# Swapping side chains on a minibinder for a Nocardia immunity protein

The surface this binder covered ran from an acidic loop with an exposed phenylalanine, over a few strands, to helices carrying histidine, arginine, leucine and tryptophan. It belongs to an Immunity protein 63 domain-containing protein from Nocardia, and the sequence here may be just one domain of it. All structures and binding outcomes below were computed, and none was measured in an experiment.

Target sequence: MTFDPELVQLAVARWVDRLHRVAPCPAAHIPPMIAGDQGFLDFAEPFFRVTPERLSFEAWERDHPVMDKSAASPEELSFWIVEHLARQIALDTVHQYQPRPAGMDARRIWFPEWHRLVDAVDAEWGSRTLSQIDRILAEYPYADH

Starting binder, 82 residues: RREELRELKERFIEDLRRFLEDDPNFDAEDERAIDDIYELFVNSGDMFDGAVVLRRLYRKHKNRRLADLYRDFRRRLREIEE

Backbone model:
């Protein structure tokens, strides 16, 4: 499969717009596109890269990857970006509206919000996020005080 | 070991907080960001999203030492996971 940067960027933008309609996404949080094999962004700045052979979601600290994942399709890449953005919104929303009750694991508040945001973009993607939440909790169970 | 990894992550959060508390621009937004990094690194195992939040602190305070703290922390994590 050969990836076209303009088509990939359009696909990502369309999916991100769906999220934005559910909850505003600050433009500064949206990962930019880099076309080609080369490019350098600052510490842990997330971006996606498009070459004819590879589609990836990346973030670096100098010469070490913070993240470096190859996507099989523009849709898979878009899911990762939407899920990432929704996670940030869910965390931020908890801080803005409902202070966490003393001793309660904050994930009891923001995990459902994270799932709700992704589900509102696409129901199948929402199911995948719910599965990811289950896997996280299997390894990092809720810990209320 | 998971316990060793958790302790290292919590120590990093403590070091980050102590470092930023000395900055005259330290505010409630920074406290919320540190709490978010804890939720991502320690409670979710999400090193990518936590680093993105850390980047916001790095950009706000324009302090190269934050990147150095992170780099040392990640090196120690890799040594344990070997």
């Amino acid at each position: 499969m050969t990836f076209d940067p303009e088509l990939v960027q359009l696909a990502v933008a369309r999916w991100v717009d769906r999220l934005h309609r559910v909850a505003p996404c600050p433009a500064a949080h949206i990962p930019p596109m880099i076309a080609g094999d080369q490019g350098f962004l600052d510490f842990a700045e997330p971006f996606f890269r498009v070459t004819p052979e590879r589609l990836s979601f990346e973030a670096w600290e100098r010469d070490h990857p913070v993240m470096d994942k190859s996507a099989a399709s523009p849709e898979e890449l878009s899911f990762w970006i939407v899920e990432h953005l929704a996670r940030q919104i869910a965390l931020d929303t908890v801080h803005q509206y409902q202070p966490r009750p003393a001793g309660m694991d904050a994930r009891r508040i923001w995990f459902p919000e994270w799932h709700r945001l992704v589900d509102a973009v696409d129901a199948e993607w929402g199911s995948r996020t719910l599965s990811q939440i289950d896997r996280i909790l299997a390894e990092y169970p809720y810990a209320d005080h | 070991r998971r316990e060793e990894l958790r302790e290292l992550k919590e120590r990093f959060i403590e070091d980050l907080r102590r470092f930023l508390e000395d900055d005259p621009n330290f505010d409630a937004e920074d406290e919320r960001a540190i709490d978010d990094i804890y939720e991502l690194f320690v409670n979710s195992g999400d090193m990518f999203d936590g680093a993105v939040v850390l980047r916001r602190l790095y950009r706000k305070h324009k302090n190269r030492r934050l990147a150095d703290l992170y780099r040392d922390f990640r090196r120690r994590l890799r040594e344990i996971e070997e």

The binder's second helix lay along the target's helices, while its third and fourth covered the loop and strands. A script chose the swaps, all in the binder. Each variant was built on and compared with the current lead, initially the starting design.

## R to H at position 32, D to H at 36, E to V at 39, S to T at 44

This variant was predicted to bind much more weakly, and it had no reliable placement on the target. In the lead, binder R32, D36 and E39 had lined the target's L91 and H95. The loss could not be assigned to any one swap.

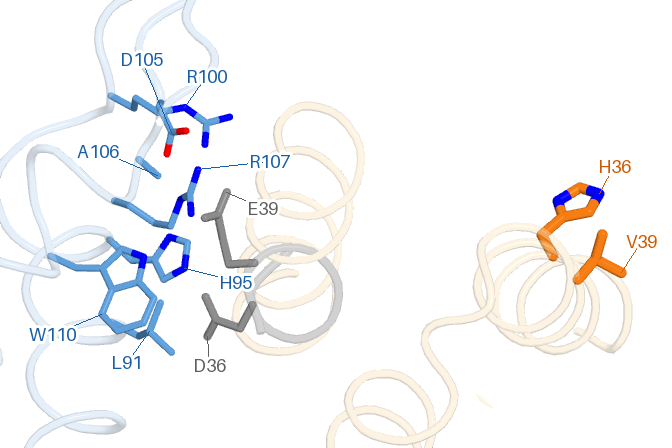
E to V at 39 and D to H at 36, overlaid on the lead near target L91, H95 and W110, with old side chains gray, new ones orange and target residues blue. Throughout, dashed lines are the polar contacts of just the one model drawn; a bond that most other predictions lack is treated as absent in the text.

## N to Y at position 43

The swap was predicted to be neutral. Like the asparagine, the tyrosine rested against target R107 and hydrogen-bonded to it through the binder's backbone. A backbone bond needs no particular side chain, which may explain the tolerance.

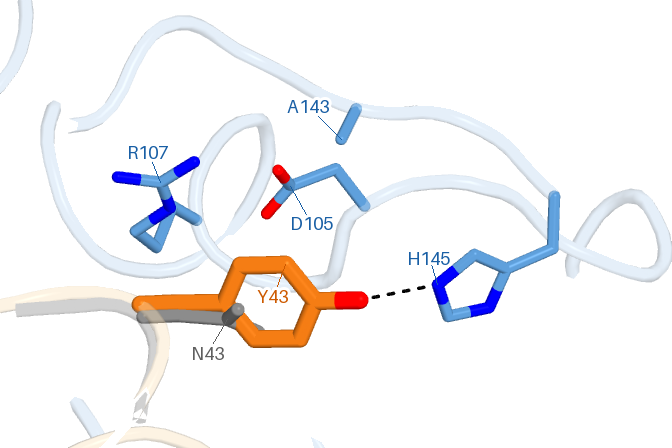
N to Y at 43 beside target D105 and R107.

## R to K at position 2

Predicted binding was about the same. Lysine, in the first helix, kept arginine's salt bridge to target E139 and its hydrogen bond to that residue's backbone. Either long, positive side chain apparently served.

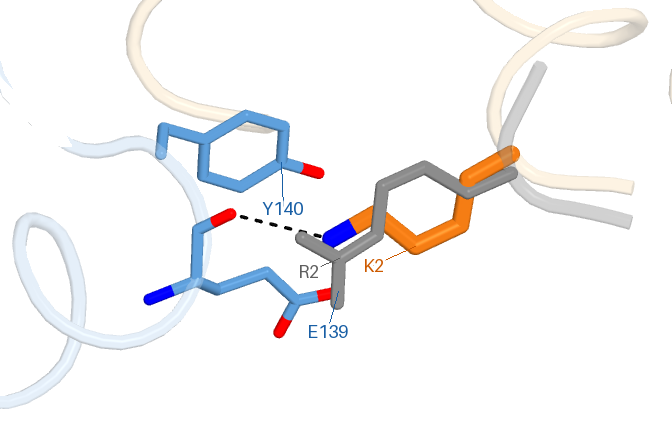
R to K at 2 beside target E139 and Y140.

## F to V at position 48

Valine here was predicted to weaken binding. Binder F48, in the third helix, had nestled among target P46, F57, A59, M67 and H84. Valine picked up target V66 but no longer reached F57 or H84, suggesting that it was too small for this largely nonpolar patch.

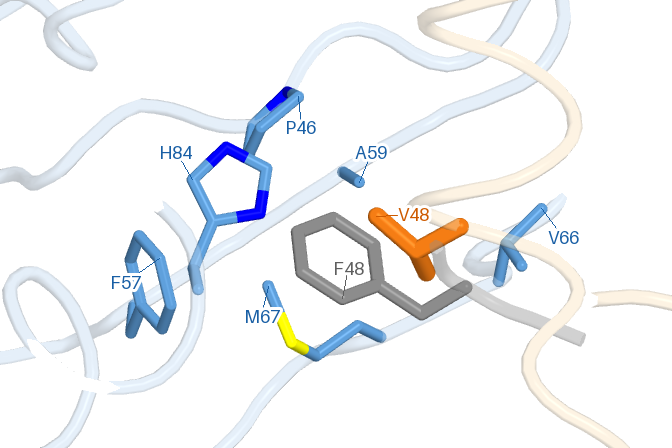
F to V at 48 among target P46, F57, A59, V66, M67 and H84.

## V to I at position 52

This small addition was computed to be strongly unfavorable. Binder V52 had sat against target P46 and H84, whereas isoleucine met R87 and L91 with the binder in a different pose. The original site may have lacked room for an extra carbon.

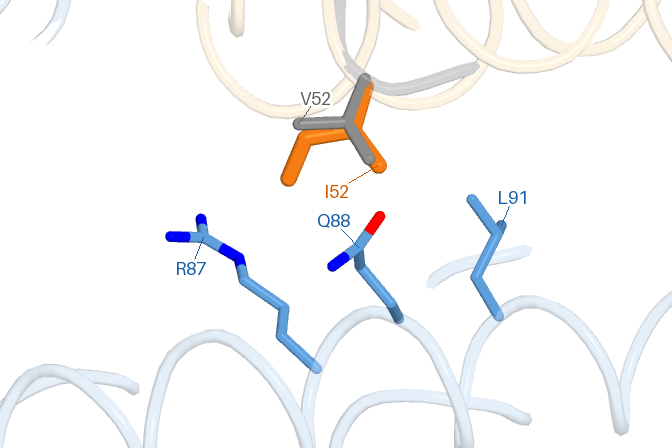
V to I at 52, with the binders overlaid, near target R87, Q88 and L91.

## D to T at position 36

The variant was predicted to bind far more weakly. Threonine still touched target L91 but lost aspartate's hydrogen bond to H95, and binder F48 slipped off target F57. A carboxylate probably suited the histidine better than threonine's shorter-reaching hydroxyl.

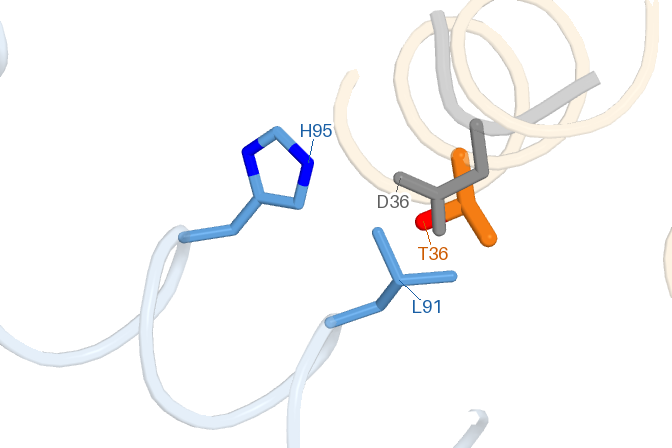
D to T at 36 beside target L91 and H95.

## D to Q at position 49

Glutamine was predicted to be highly deleterious. Binder D49 had hydrogen-bonded to target H84 and formed a salt bridge with R87. Glutamine bonded to H84 and Q88, but being uncharged it could not keep the bridge, which was probably the costly loss.

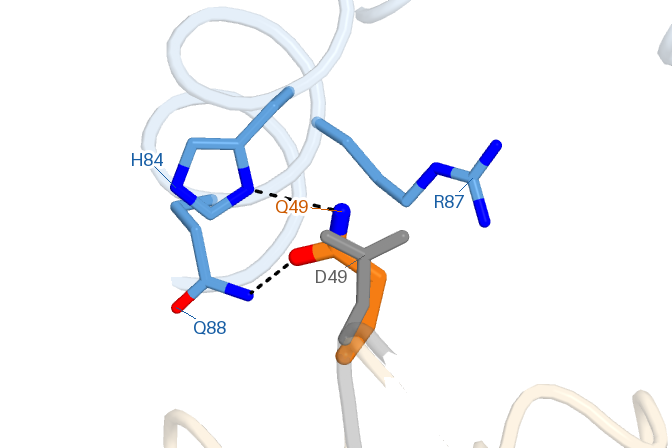
D to Q at 49 beside target H84, R87 and Q88.

## V to T at position 52

This swap was predicted to weaken binding sharply. Threonine has nearly valine's shape, with a hydroxyl replacing one methyl, and it kept contact with target H84 but lost P46. Taken with the isoleucine result, this suggested a site sensitive to both size and polarity.

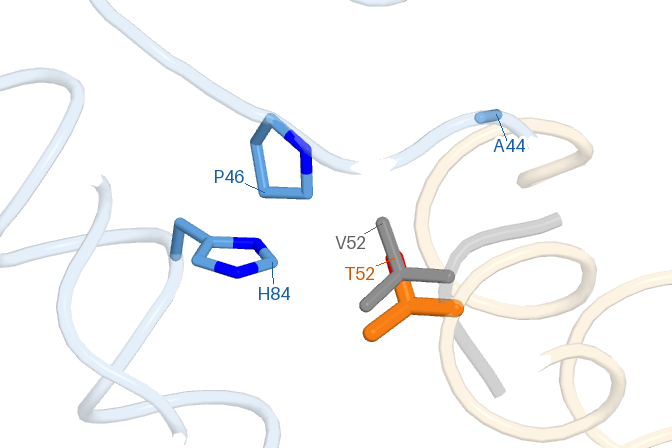
V to T at 52 near target A44, P46 and H84.

## E to Q at position 39, N to L at 43, F to V at 48, K to R at 60

Together these were computed to be very unfavorable, and no dependable pose emerged. Shrinking binder F48 had already hurt alone and may have contributed again. Binder E39 and N43 had touched target L91 and R107 respectively, while K60 had no consistent partner.

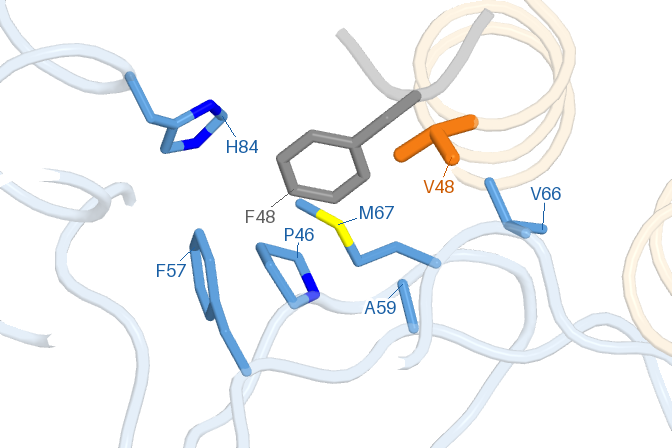
F to V at 48, overlaid on the lead near target P46, F57, M67 and H84.

## A to L at position 67

Leucine was predicted to strengthen binding, and this variant became the current lead. Alanine, in the fourth helix, had only grazed target E61, but leucine reached the ring of target F43. Binder Y58 left that ring and D68 lost its salt bridge to target R62, so the new hydrophobic contact apparently outweighed those losses.

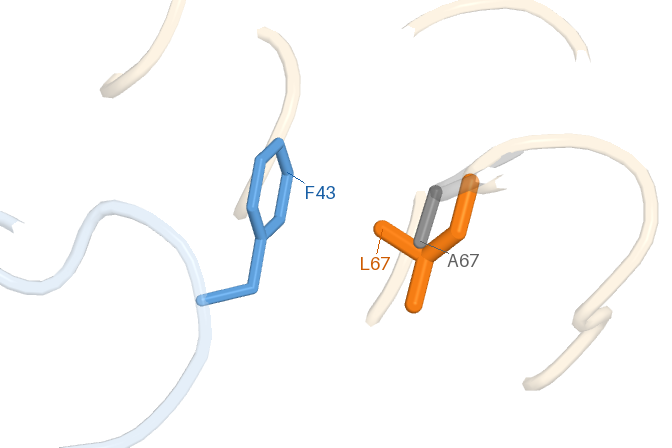
A to L at 67 beside target F43.

## R to H at position 32

On the lead now carrying L67, this swap was predicted to be neutral and was not kept. Histidine lay against target H95 as arginine had, suggesting that the contact did not need a long, charged side chain.

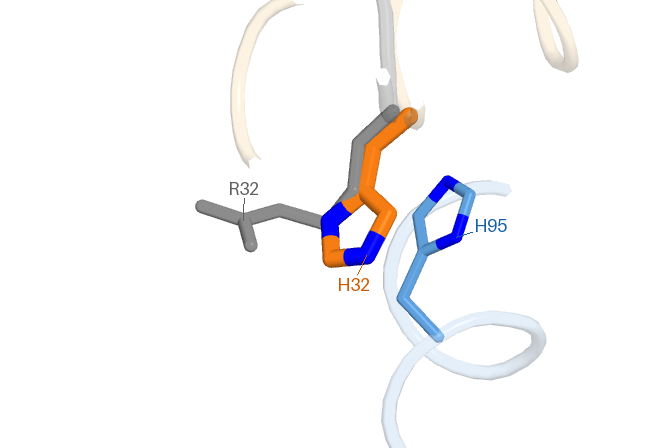
R to H at 32 beside target H95.

## R to H at position 32, E to Q at 39, S to T at 44, D to N at 46

This variant was predicted to bind more tightly, and all four swaps joined L67 in the current lead. Binder Q39 kept a hydrogen bond to target W110 while removing a negative charge near target D105. Where serine had merely brushed the surface, T44 settled against target W110, F111 and I136, plausibly through its added methyl.

Binder H32 gained a backbone hydrogen bond to target H95, while N46 gave up aspartate's salt bridge to target R87. Less repulsion and closer packing could explain the gain, but the only swap tried alone, at position 32, had made little difference.

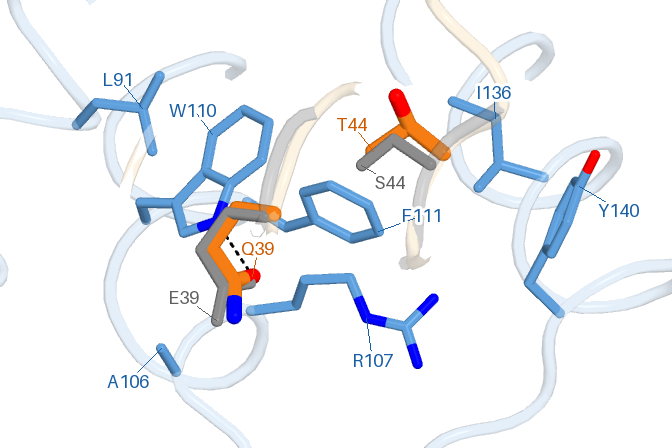
E to Q at 39 and S to T at 44 near target L91, W110, F111 and I136.

## D to Y at position 35, T to F at 44, R to I at 55, R to H at 78

The set was predicted to be severely deleterious, leaving the binder's position uncertain. Isoleucine could not supply binder R55's salt bridges to target D42 and E45, and phenylalanine may have crowded the space T44 occupied. Binder D35 and R78 had been marginal to the interface. None of these swaps was tested separately.

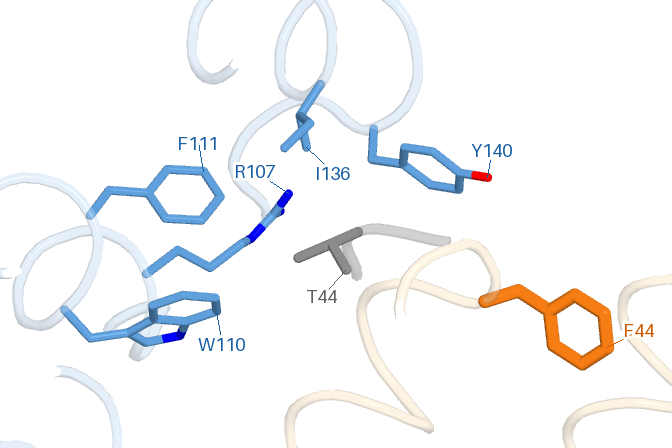
T to F at 44, overlaid on the lead near target W110, F111 and I136.

## V to G at position 42

Predicted binding became much weaker. Valine and glycine both barely reached target Y140, so their own contacts did not explain it. Glycine may have loosened the second helix, and elsewhere binder R55 lost its salt bridge to target D42.

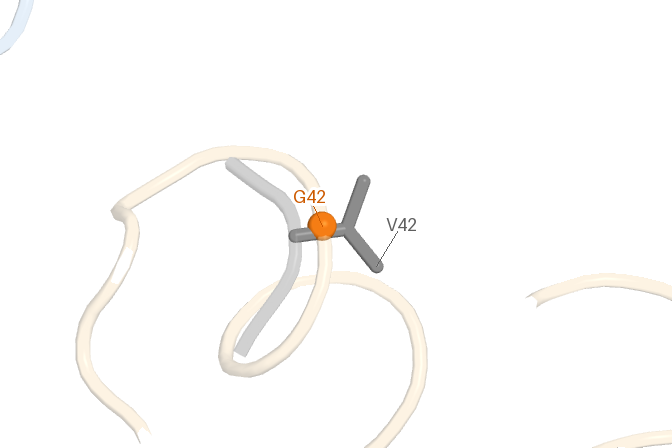
V to G at 42, with no target residue close enough to draw.

## H to Y at position 32, L to F at 67, Y to F at 70, R to K at 78

This combination was computed to be unfavorable. Binder F67 touched target A44 and E61 as well as F43, but F70 lost tyrosine's contacts with F43 and E61, and binder L54 also left F43. Binder Y32 lacked the backbone bond to target H95, and K78 had no steady partner. The larger residue at 67 may have displaced its neighbors, though its effect was not isolated.

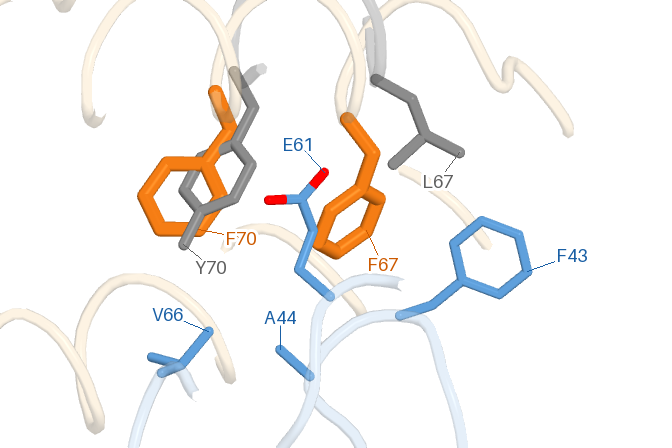
L to F at 67 and Y to F at 70 near target F43, A44, E61 and V66.

## D to Y at position 49

Tyrosine was predicted to weaken binding greatly, and the complex could not be modelled with confidence. It put a bulky, neutral ring where aspartate had paired with target H84 and R87. As with glutamine, the result pointed to a need for a compact negative charge.

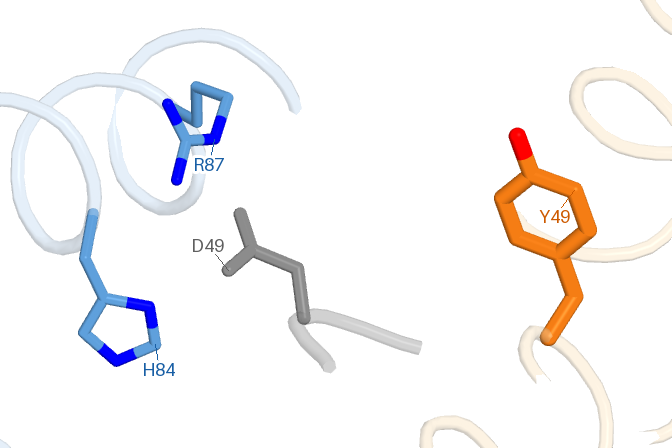
D to Y at 49, overlaid on the lead beside target H84 and R87.

## Q to E at position 39, T to S at 44, L to A at 67, Y to R at 70

These swaps were computed to be strongly unfavorable. The first three restored starting residues: binder E39 again placed its charge near target D105, S44 lost the snug fit against target W110, F111 and I136, and A67 no longer reached target F43. Binder R70 added a salt bridge to target E61, but whether it helped or hurt could not be separated from the reversions.

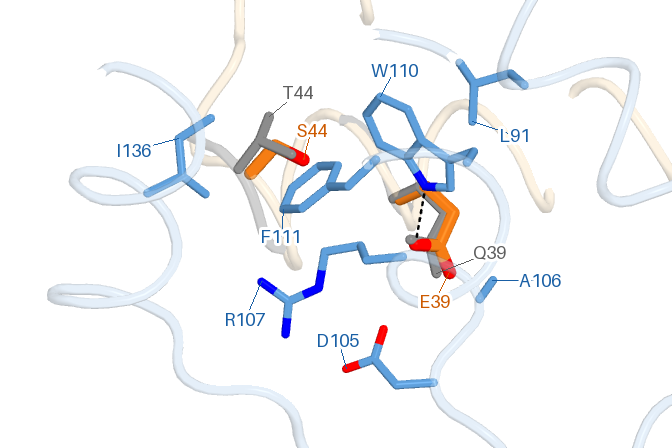
Q to E at 39 and T to S at 44 near target D105, W110, F111 and I136.

## D to N at position 36, T to S at 44, F to V at 48, D to S at 49

The variant was predicted to bind far more weakly, and it adopted a different pose. Binder V48 and S49 left their sites around target H84 and moved beside D92, while N36 and S44 made little contact. Positions 36, 48 and 49 had each been sensitive alone, so several anchors may have gone at once.

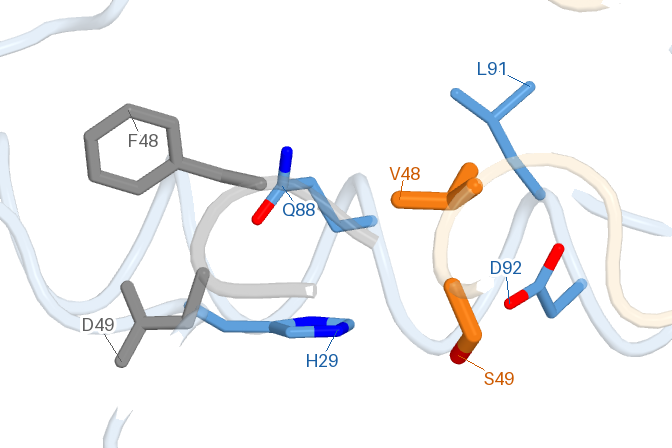
F to V at 48 and D to S at 49, with the binders overlaid, near target Q88, L91 and D92.

## D to L at position 36, Q to L at 39, T to V at 44, R to S at 56

This group was predicted to be highly deleterious and yielded no trustworthy pose. The leucines could not reproduce the hydrogen bonds from binder D36 and Q39 to target H95 and W110, and serine was probably too short to replace R56's bond to target Q88. Those losses were plausible causes, but they could not be disentangled from the valine at 44.

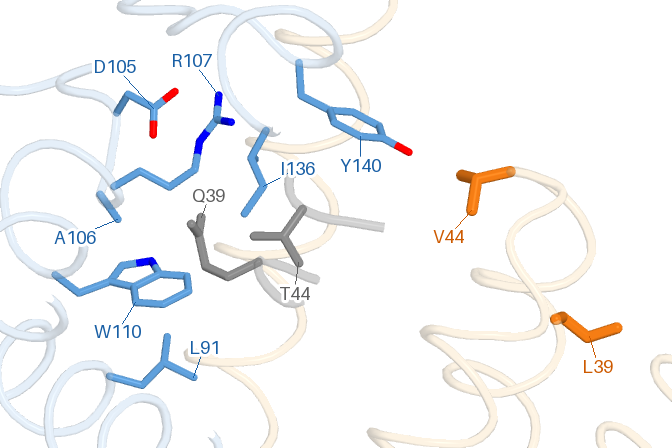
T to V at 44 and Q to L at 39, overlaid on the lead near target L91, W110 and I136.

## What this target wants from a binder

The best design carried A to L at position 67, R to H at 32, E to Q at 39, S to T at 44 and D to N at 46. It was predicted to bind more tightly than the start, with a confidently modelled interface.

Final binder: RREELRELKERFIEDLRRFLEDDPNFDAEDEHAIDDIYQLFVNTGNMFDGAVVLRRLYRKHKNRRLLDLYRDFRRRLREIEE

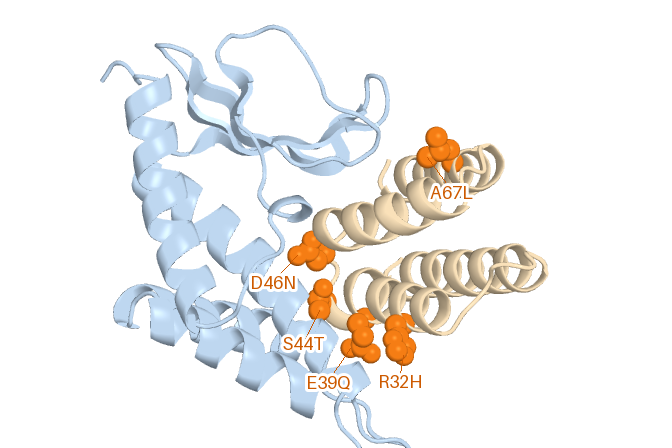
The whole final complex, with the target pale blue, the binder pale orange and side chains that differ from the start as orange spheres.

At the center, the predictions favor a large aromatic at binder position 48 against target F57 and its neighbors, valine at 52 against target P46 and H84, and aspartate at 49 for target H84 and R87. Along the second helix, they favor aspartate at 36 for target H95. Neutral Q39 and compact T44 also appear to suit the area around target W110, though they were only tested alongside other swaps.

At the target's loop, the predictions favor leucine over alanine at binder position 67, joining L54 and Y70 around target F43. Binder R55 and R59 complement the acidic D42 and E45 there, although neither was tested alone. Binder positions 2, 32 and 43 each tolerated an alternative.

The predictions argue against shrinking binder F48, making V52 larger or polar, removing the carboxylate at 36 or 49, or putting glycine at 42.